Student: How does a binder grip a surface that mixes exposed charges with small residues and a greasy methionine? The target is a response regulatory domain-containing protein from Candidatus Peregrinibacteria, and the binder is a nanobody.

Target: MIFLIADDSAGKTLMLKTLIKKSGIEAHIVTATTTETAKQLIDSHTIDAAFVDYEMPTENGPAVIAYLRNNQPEARIALASSSDNSARQAEAMEAGAETCICTSYAPDTVEETVLNLLESWK

Starting binder: DVQLQASGGGSVQAGGSLRLSCVASQNISRFLLLGWYRQVPGSQRERVALIYKGALIYAGSVEGRFTISRDNAKNSIYLQMNNLKPEDSAVYYCRADDGFAYWGQGTQVTVSS

Predicted structure:
Amino acid sequence: MIFLIADDSAGKTLMLKTLIKKSGIEAHIVTATTTETAKQLIDSHTIDAAFVDYEMPTENGPAVIAYLRNNQPEARIALASSSDNSARQAEAMEAGAETCICTSYAPDTVEETVLNLLESWK
Amino acid sequence: DVQLQASGGGSVQAGGSLRLSCVASQNISRFLLLGWYRQVPGSQRERVALIYKGALIYAGSVEGRFTISRDNAKNSIYLQMNNLKPEDSAVYYCRADDGFAYWGQGTQVTVSS
């Protein structure tokens, strides 16, 4: 299973990697800190699942989500953002995200939410 | 599988009103996003109005004139369209999304000047 993490935060990327490992999914994790690198990874890999941040350099996360959905119609995609802003989350859903996760909630809440989502992706 | 049946379109003079309905084959409380979109031939489908986790989100061109609502007991989503303009003429599609997007078949709205 090839997992894309598109996020410019090293801390959020590490947290998400840790949770993917904790889920028991056998994953190859590829990471991007820019929209350009994320699109290059999508071009060169069959991405099965992705966590995409909203705030990314140059373009926002929905641009990556739309690009991935167009290239990988069956990919599992979630917005993983520190904001729970409804307009941003709706934009991600319109772009092709399956759901949206707020990463700024309490650590136990974030972990439970992410692990439950990963279980449904197995 | 989820099926959506859109209805309520028709022809109306500018300044008039229409109410669109969309009936789902499943309980609409399961969906994160419910909404209405429209498409003019030769253009991409565009947002009109959404319900997302209780928040109501409108395209700027329809804000103040259109109202989206839901009735969970009837598994229905509505779009009340007031003060209609010729530029509102389009095929209107309802959407329900629980991680996968389900679309209605569309209903034509035609506004004559």

Tutor: It has to cover the nonpolar parts while giving the charges partners. Every structure and binding effect here is computed, not measured. Numbering is sequential, not by an antibody scheme.

Initially, the binder's Tyr52 lies against target Ser86, Gln89, Ala90 and Met93, and both it and Lys53 hydrogen-bond to Gln89. Binder Leu32 rests on Met93, while Tyr37, Arg47 and Leu50 surround target Glu94. Each step makes its swaps in the binder's best version so far, the incumbent.

Student: In what direction, if any, would Ala55Phe with Ala101Phe move binding?

Tutor: Sharply downward, in the prediction. Ala55 in CDR2 only grazes target Ser86, and Ala101 in CDR3 has no steady contact. With both rings added, no reliable pose emerges, and neither swap can be singled out.

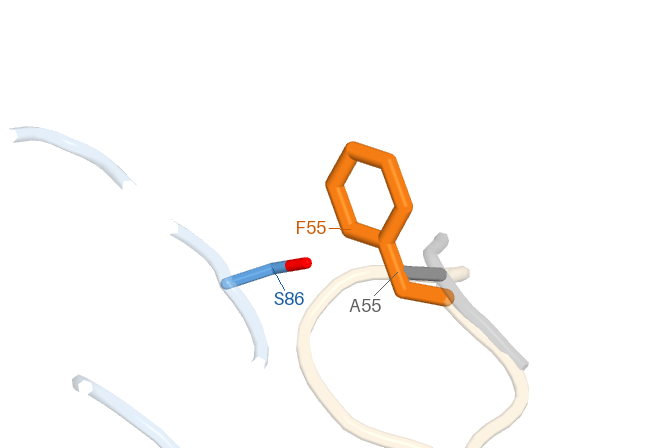
Ala55Phe beside target Ser86, with the old side chain gray, the new one orange and target residues blue. In every panel, a dashed line is a polar contact in that particular model; the discussion ignores those that don't recur across predictions.

Student: Would you expect Leu32Asn with Ala55Leu to destabilise the complex?

Tutor: Yes, it is likely much destabilised, with no convincing pose. Polar asparagine may be a poor replacement for the CDR1 leucine covering target Met93, though the added bulk near Ser86 could also matter.

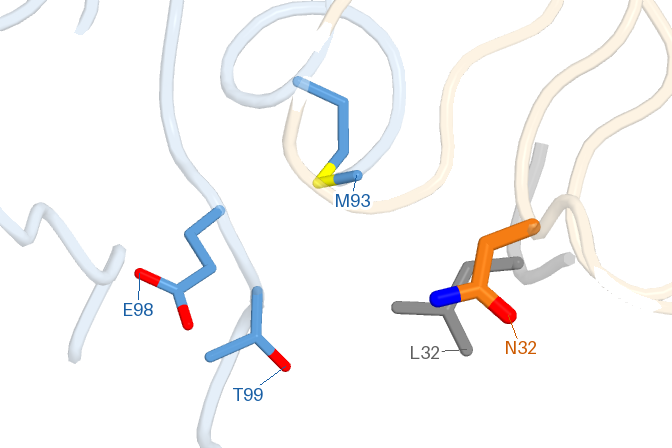
Leu32Asn with target Met93, Glu98 and Thr99.

Student: Would Leu50Gly with Tyr52His make a stronger or weaker candidate?

Tutor: Far weaker, it seems, and its placement becomes uncertain. Glycine removes the side chain lying against target Glu94, and histidine is shorter than the tyrosine spanning Ser86 to Met93. Together they probably strip too much from CDR2.

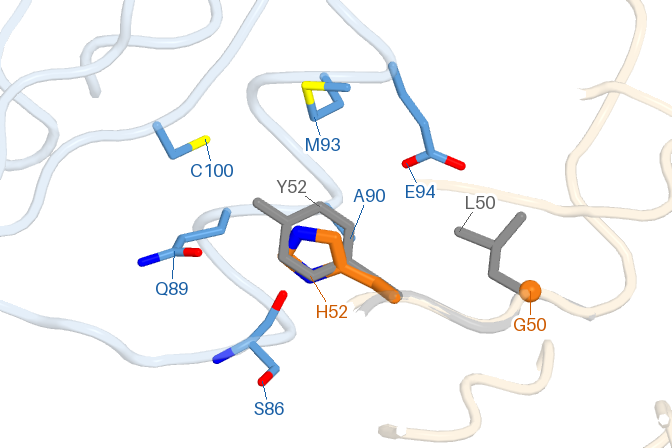
Leu50Gly and Tyr52His, overlaid on the incumbent's pose, with target Gln89, Ala90, Met93 and Glu94.

Student: Which way would Ile57Ser with Arg95Ile move binding?

Tutor: Predicted binding falls steeply, leaving no dependable pose. Ile57 only skims target Ser86, Ala87 and Ala90, and Arg95 skims Met93 and Glu94. Such light contacts don't explain the drop, though losing a positive charge near Glu94 may contribute.

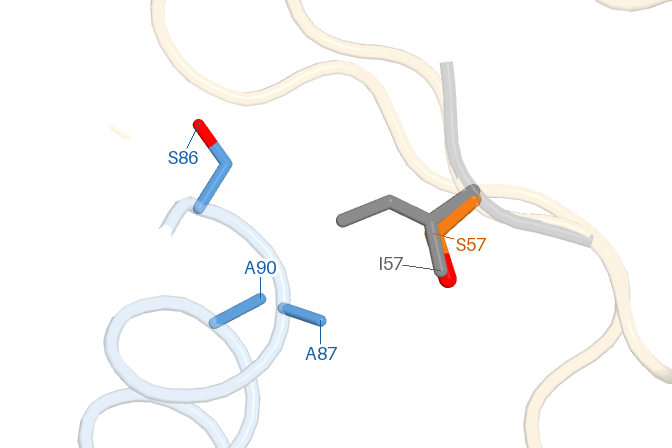
Ile57Ser, overlaid on the incumbent's pose, with target Ser86, Ala87 and Ala90.

Student: Would Ala55Phe with Gly99Arg destabilise the complex?

Tutor: No, it is likely stabilised, and this becomes the incumbent. Phe55 now rests on target Ser86. Where Gly99 hardly reached the target, Arg99 hydrogen-bonds to the Glu74 backbone and lies along Arg76 and Glu98, despite sharing Arg76's charge. Binder Arg95 also gains a hydrogen bond to the Glu94 backbone. This step alone cannot divide the credit.

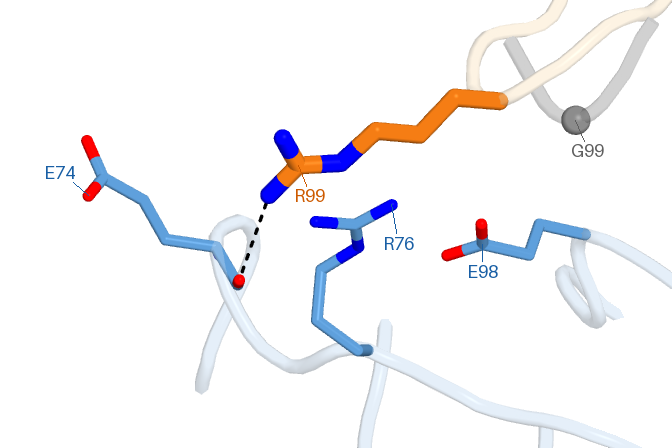
Gly99Arg with target Glu74, Arg76 and Glu98.

Student: Is Asp97Thr a stronger or weaker candidate?

Tutor: Stronger, by the prediction, so it is carried forward. Either residue at this CDR3 position only brushes target Met93, but binder Leu33 shifts from Ala90 onto Met93 and Glu94. Shedding a negative charge near an acidic surface may help, as may that repacking.

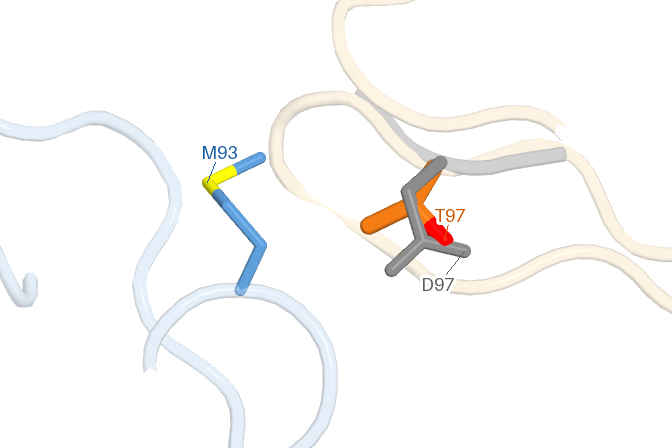
Asp97Thr beside target Met93.

Student: In what direction would Asp98Asn move binding?

Tutor: It is predicted to stay about level, so Asp98 remains. Both residues sit loosely near target Met93, Ala97 and Glu98, although binder Tyr37 gains packing against Glu94. Removing an acid is evidently not enough everywhere.

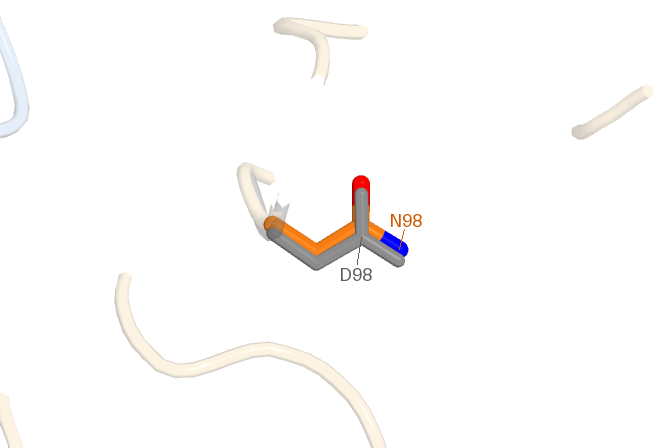
Asp98Asn, with no target residue close enough to draw.

Student: Would Leu32Ile with Arg99Lys destabilise the complex?

Tutor: Very much, it appears, as no credible pose remains. In the incumbent, Leu32 lies on target Met93 and Thr99, and Arg99 also forms a salt bridge with Glu74. These swaps preserve greasiness and charge, so shape may matter at either position.

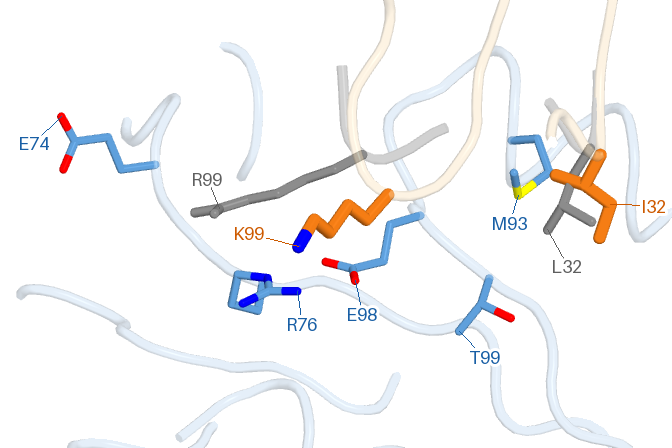
Leu32Ile and Arg99Lys with target Glu74, Arg76, Met93, Glu98 and Thr99.

Student: Would Phe55Ser be stronger or weaker?

Tutor: Neither; it seems equivalent, and Phe55 stays. Serine trades the ring's packing on target Ser86 for a hydrogen bond to it. Since the ring is dispensable, Arg99 probably supplied much of their joint gain.

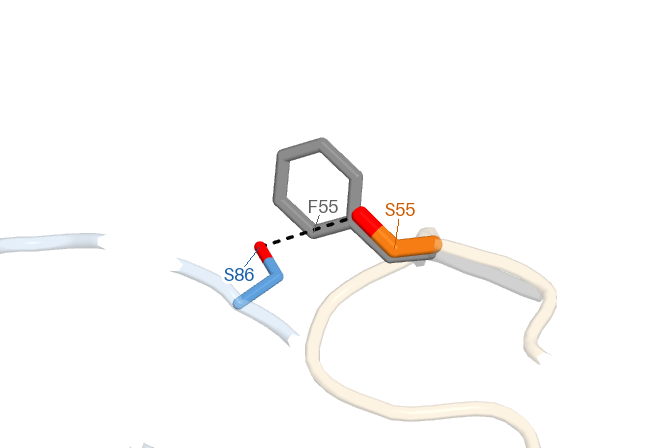
Phe55Ser beside target Ser86.

Student: Where would Arg99Tyr with Phe100Tyr take binding?

Tutor: Far downward, as modelled. Tyr99 keeps the hydrogen bond to the target's Glu74 backbone and the packing on Arg76 and Glu98. Tyr100 hydrogen-bonds to Glu74, which Phe100 only grazed. But the salt bridge is gone, and neutral hydroxyls may not make up for it.

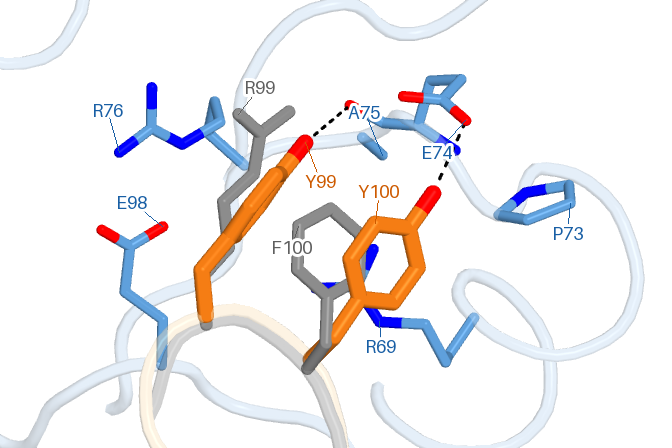
Arg99Tyr and Phe100Tyr with target Pro73, Glu74, Arg76 and Glu98.

Student: Would you expect Tyr52Asp to destabilise the complex?

Tutor: Yes, severely, with no trustworthy pose predicted. Aspartate presumably cannot reproduce the ring's coverage of the target helix or its hydrogen bond to Gln89, and it brings a charge toward nonpolar Ala90 and Met93.

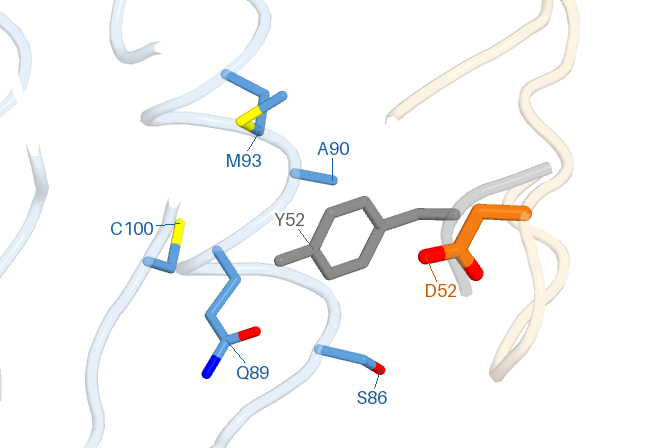
Tyr52Asp, overlaid on the incumbent's pose, with target Ser86, Gln89, Ala90 and Met93.

Student: Is Tyr52Gln with Phe100Tyr a stronger or weaker candidate?

Tutor: Much weaker, it seems, and without a settled pose. Glutamine can hydrogen-bond but has no broad face for the helix, which fits the other replacements of Tyr52. Still, Tyr100, near target Glu74, appears in an earlier setback too and may share responsibility.

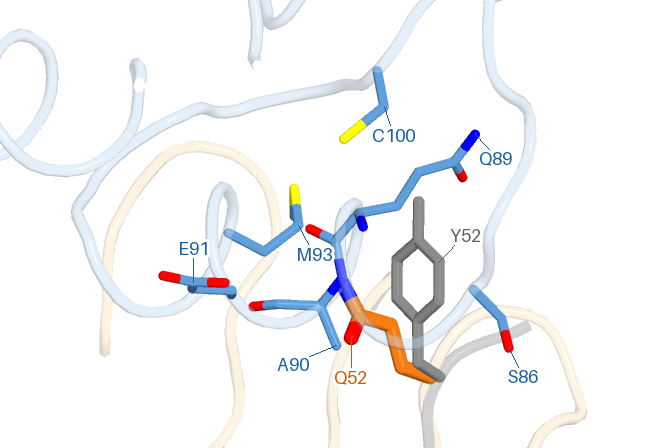
Tyr52Gln, overlaid on the incumbent's pose, with target Ser86, Gln89, Ala90 and Met93.

Student: Which way would Leu33Lys with Asp98Lys move binding?

Tutor: Steeply downward in the computation, which finds no reliable placement. Lysines might seem suited to target Glu94 and Glu98, but Leu33 covers Met93 as well as Glu94, and burying a charge there is probably costly. The part played by the more peripheral Lys98 is unresolved.

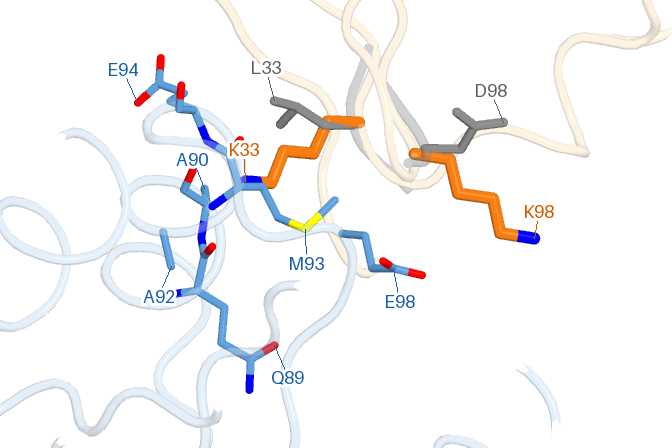
Leu33Lys and Asp98Lys, overlaid on the incumbent's pose, with target Met93, Glu94 and Glu98.

Student: Would Ile57Val with Arg99Lys destabilise the complex?

Tutor: Yes, likely by a lot, and the pose is again uncertain. Valine trims a marginal contact near target Ala87, while lysine lacks the flat, multi-donor group arginine offers Glu74. Two poor results now share Lys99, making it suspect, though it never appears alone.

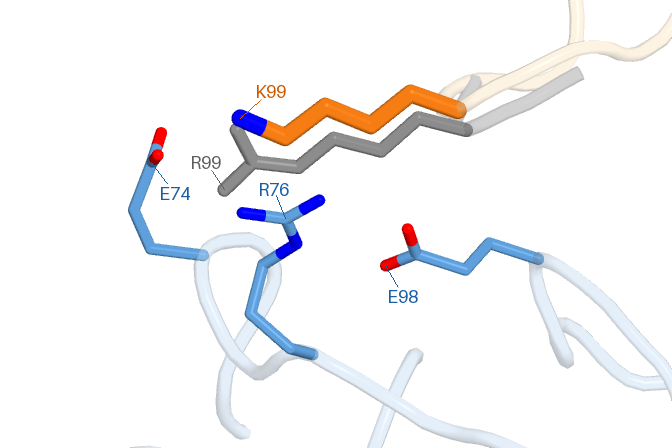
Arg99Lys with target Glu74, Arg76 and Glu98.

Student: Would Leu33Ile be stronger or weaker?

Tutor: Far weaker, apparently, with no well-defined pose. Isoleucine is equally greasy but branches nearer the backbone, which may spoil the fit against target Met93 and Glu94 or distort CDR1.

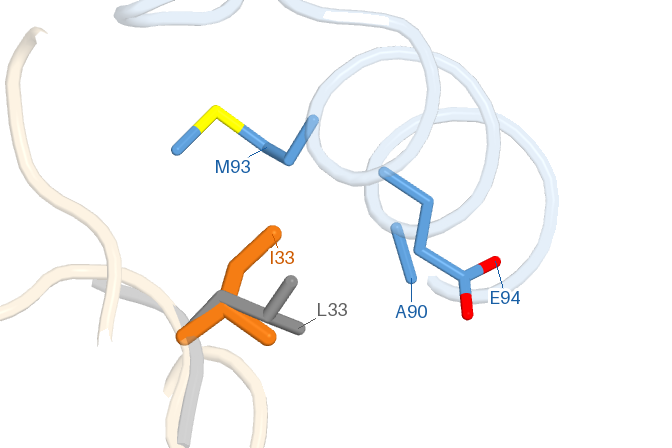
Leu33Ile, overlaid on the incumbent's pose, with target Ala90, Met93 and Glu94.

Student: In what direction would Leu50Ile move binding?

Tutor: Hardly at all, by the prediction, so Leu50 stays. Leucine presses on target Glu94, whereas isoleucine only brushes it and Ala90. Binder Leu33 moves back to Ala90, Arg99 loses its salt bridge, and Tyr37 gains packing on Glu94. So neither that bridge nor Leu33's exact contacts seem essential in themselves.

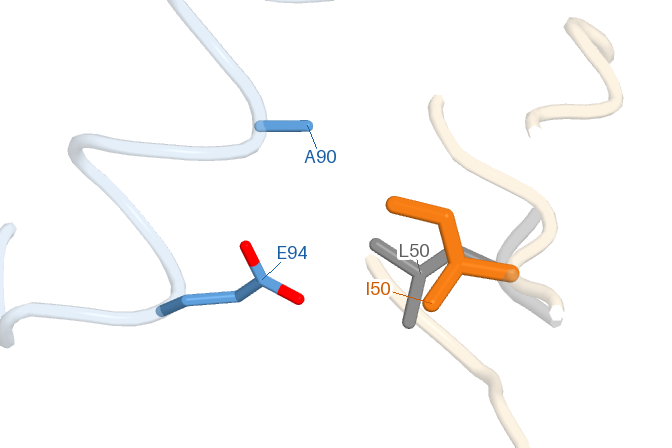
Leu50Ile with target Ala90 and Glu94.

Student: Which design comes out best?

Tutor: The one carrying Ala55Phe, Asp97Thr and Gly99Arg. It is predicted to bind far better than the start, with moderate confidence in its interface.

Best design: DVQLQASGGGSVQAGGSLRLSCVASQNISRFLLLGWYRQVPGSQRERVALIYKGFLIYAGSVEGRFTISRDNAKNSIYLQMNNLKPEDSAVYYCRATDRFAYWGQGTQVTVSS

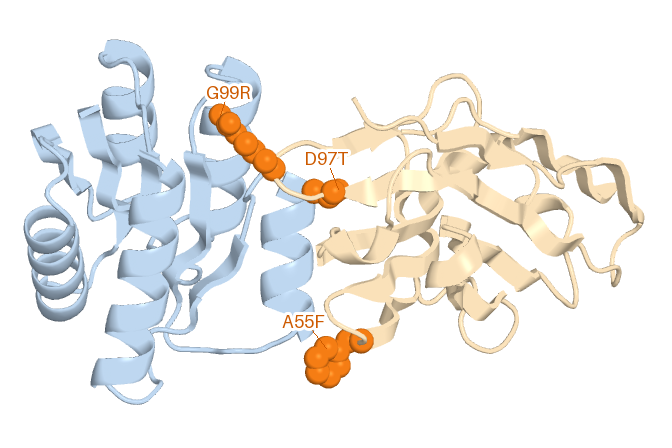
The final complex, target pale blue and binder pale orange, with side chains changed from the start as orange spheres.

Student: What does this target want from a binder?

Tutor: The predictions favor nonpolar cover on its helix and polar partners around it. That means the binder's Tyr52 ring across Ser86 to Met93, and leucine at 33, and probably 32, against Met93. Target Glu94 takes a hydrogen bond from Tyr37, a salt bridge from Arg47 and a backbone hydrogen bond from Arg95. In CDR3, they favor arginine at 99 reaching Glu74, and threonine over aspartate at 97.

There is latitude for serine at 55, asparagine at 98 or isoleucine at 50. The predictions argue against shrinking Tyr52, putting charge into the Met93 patch, or assuming that similar side chains are interchangeable at 33 or 99.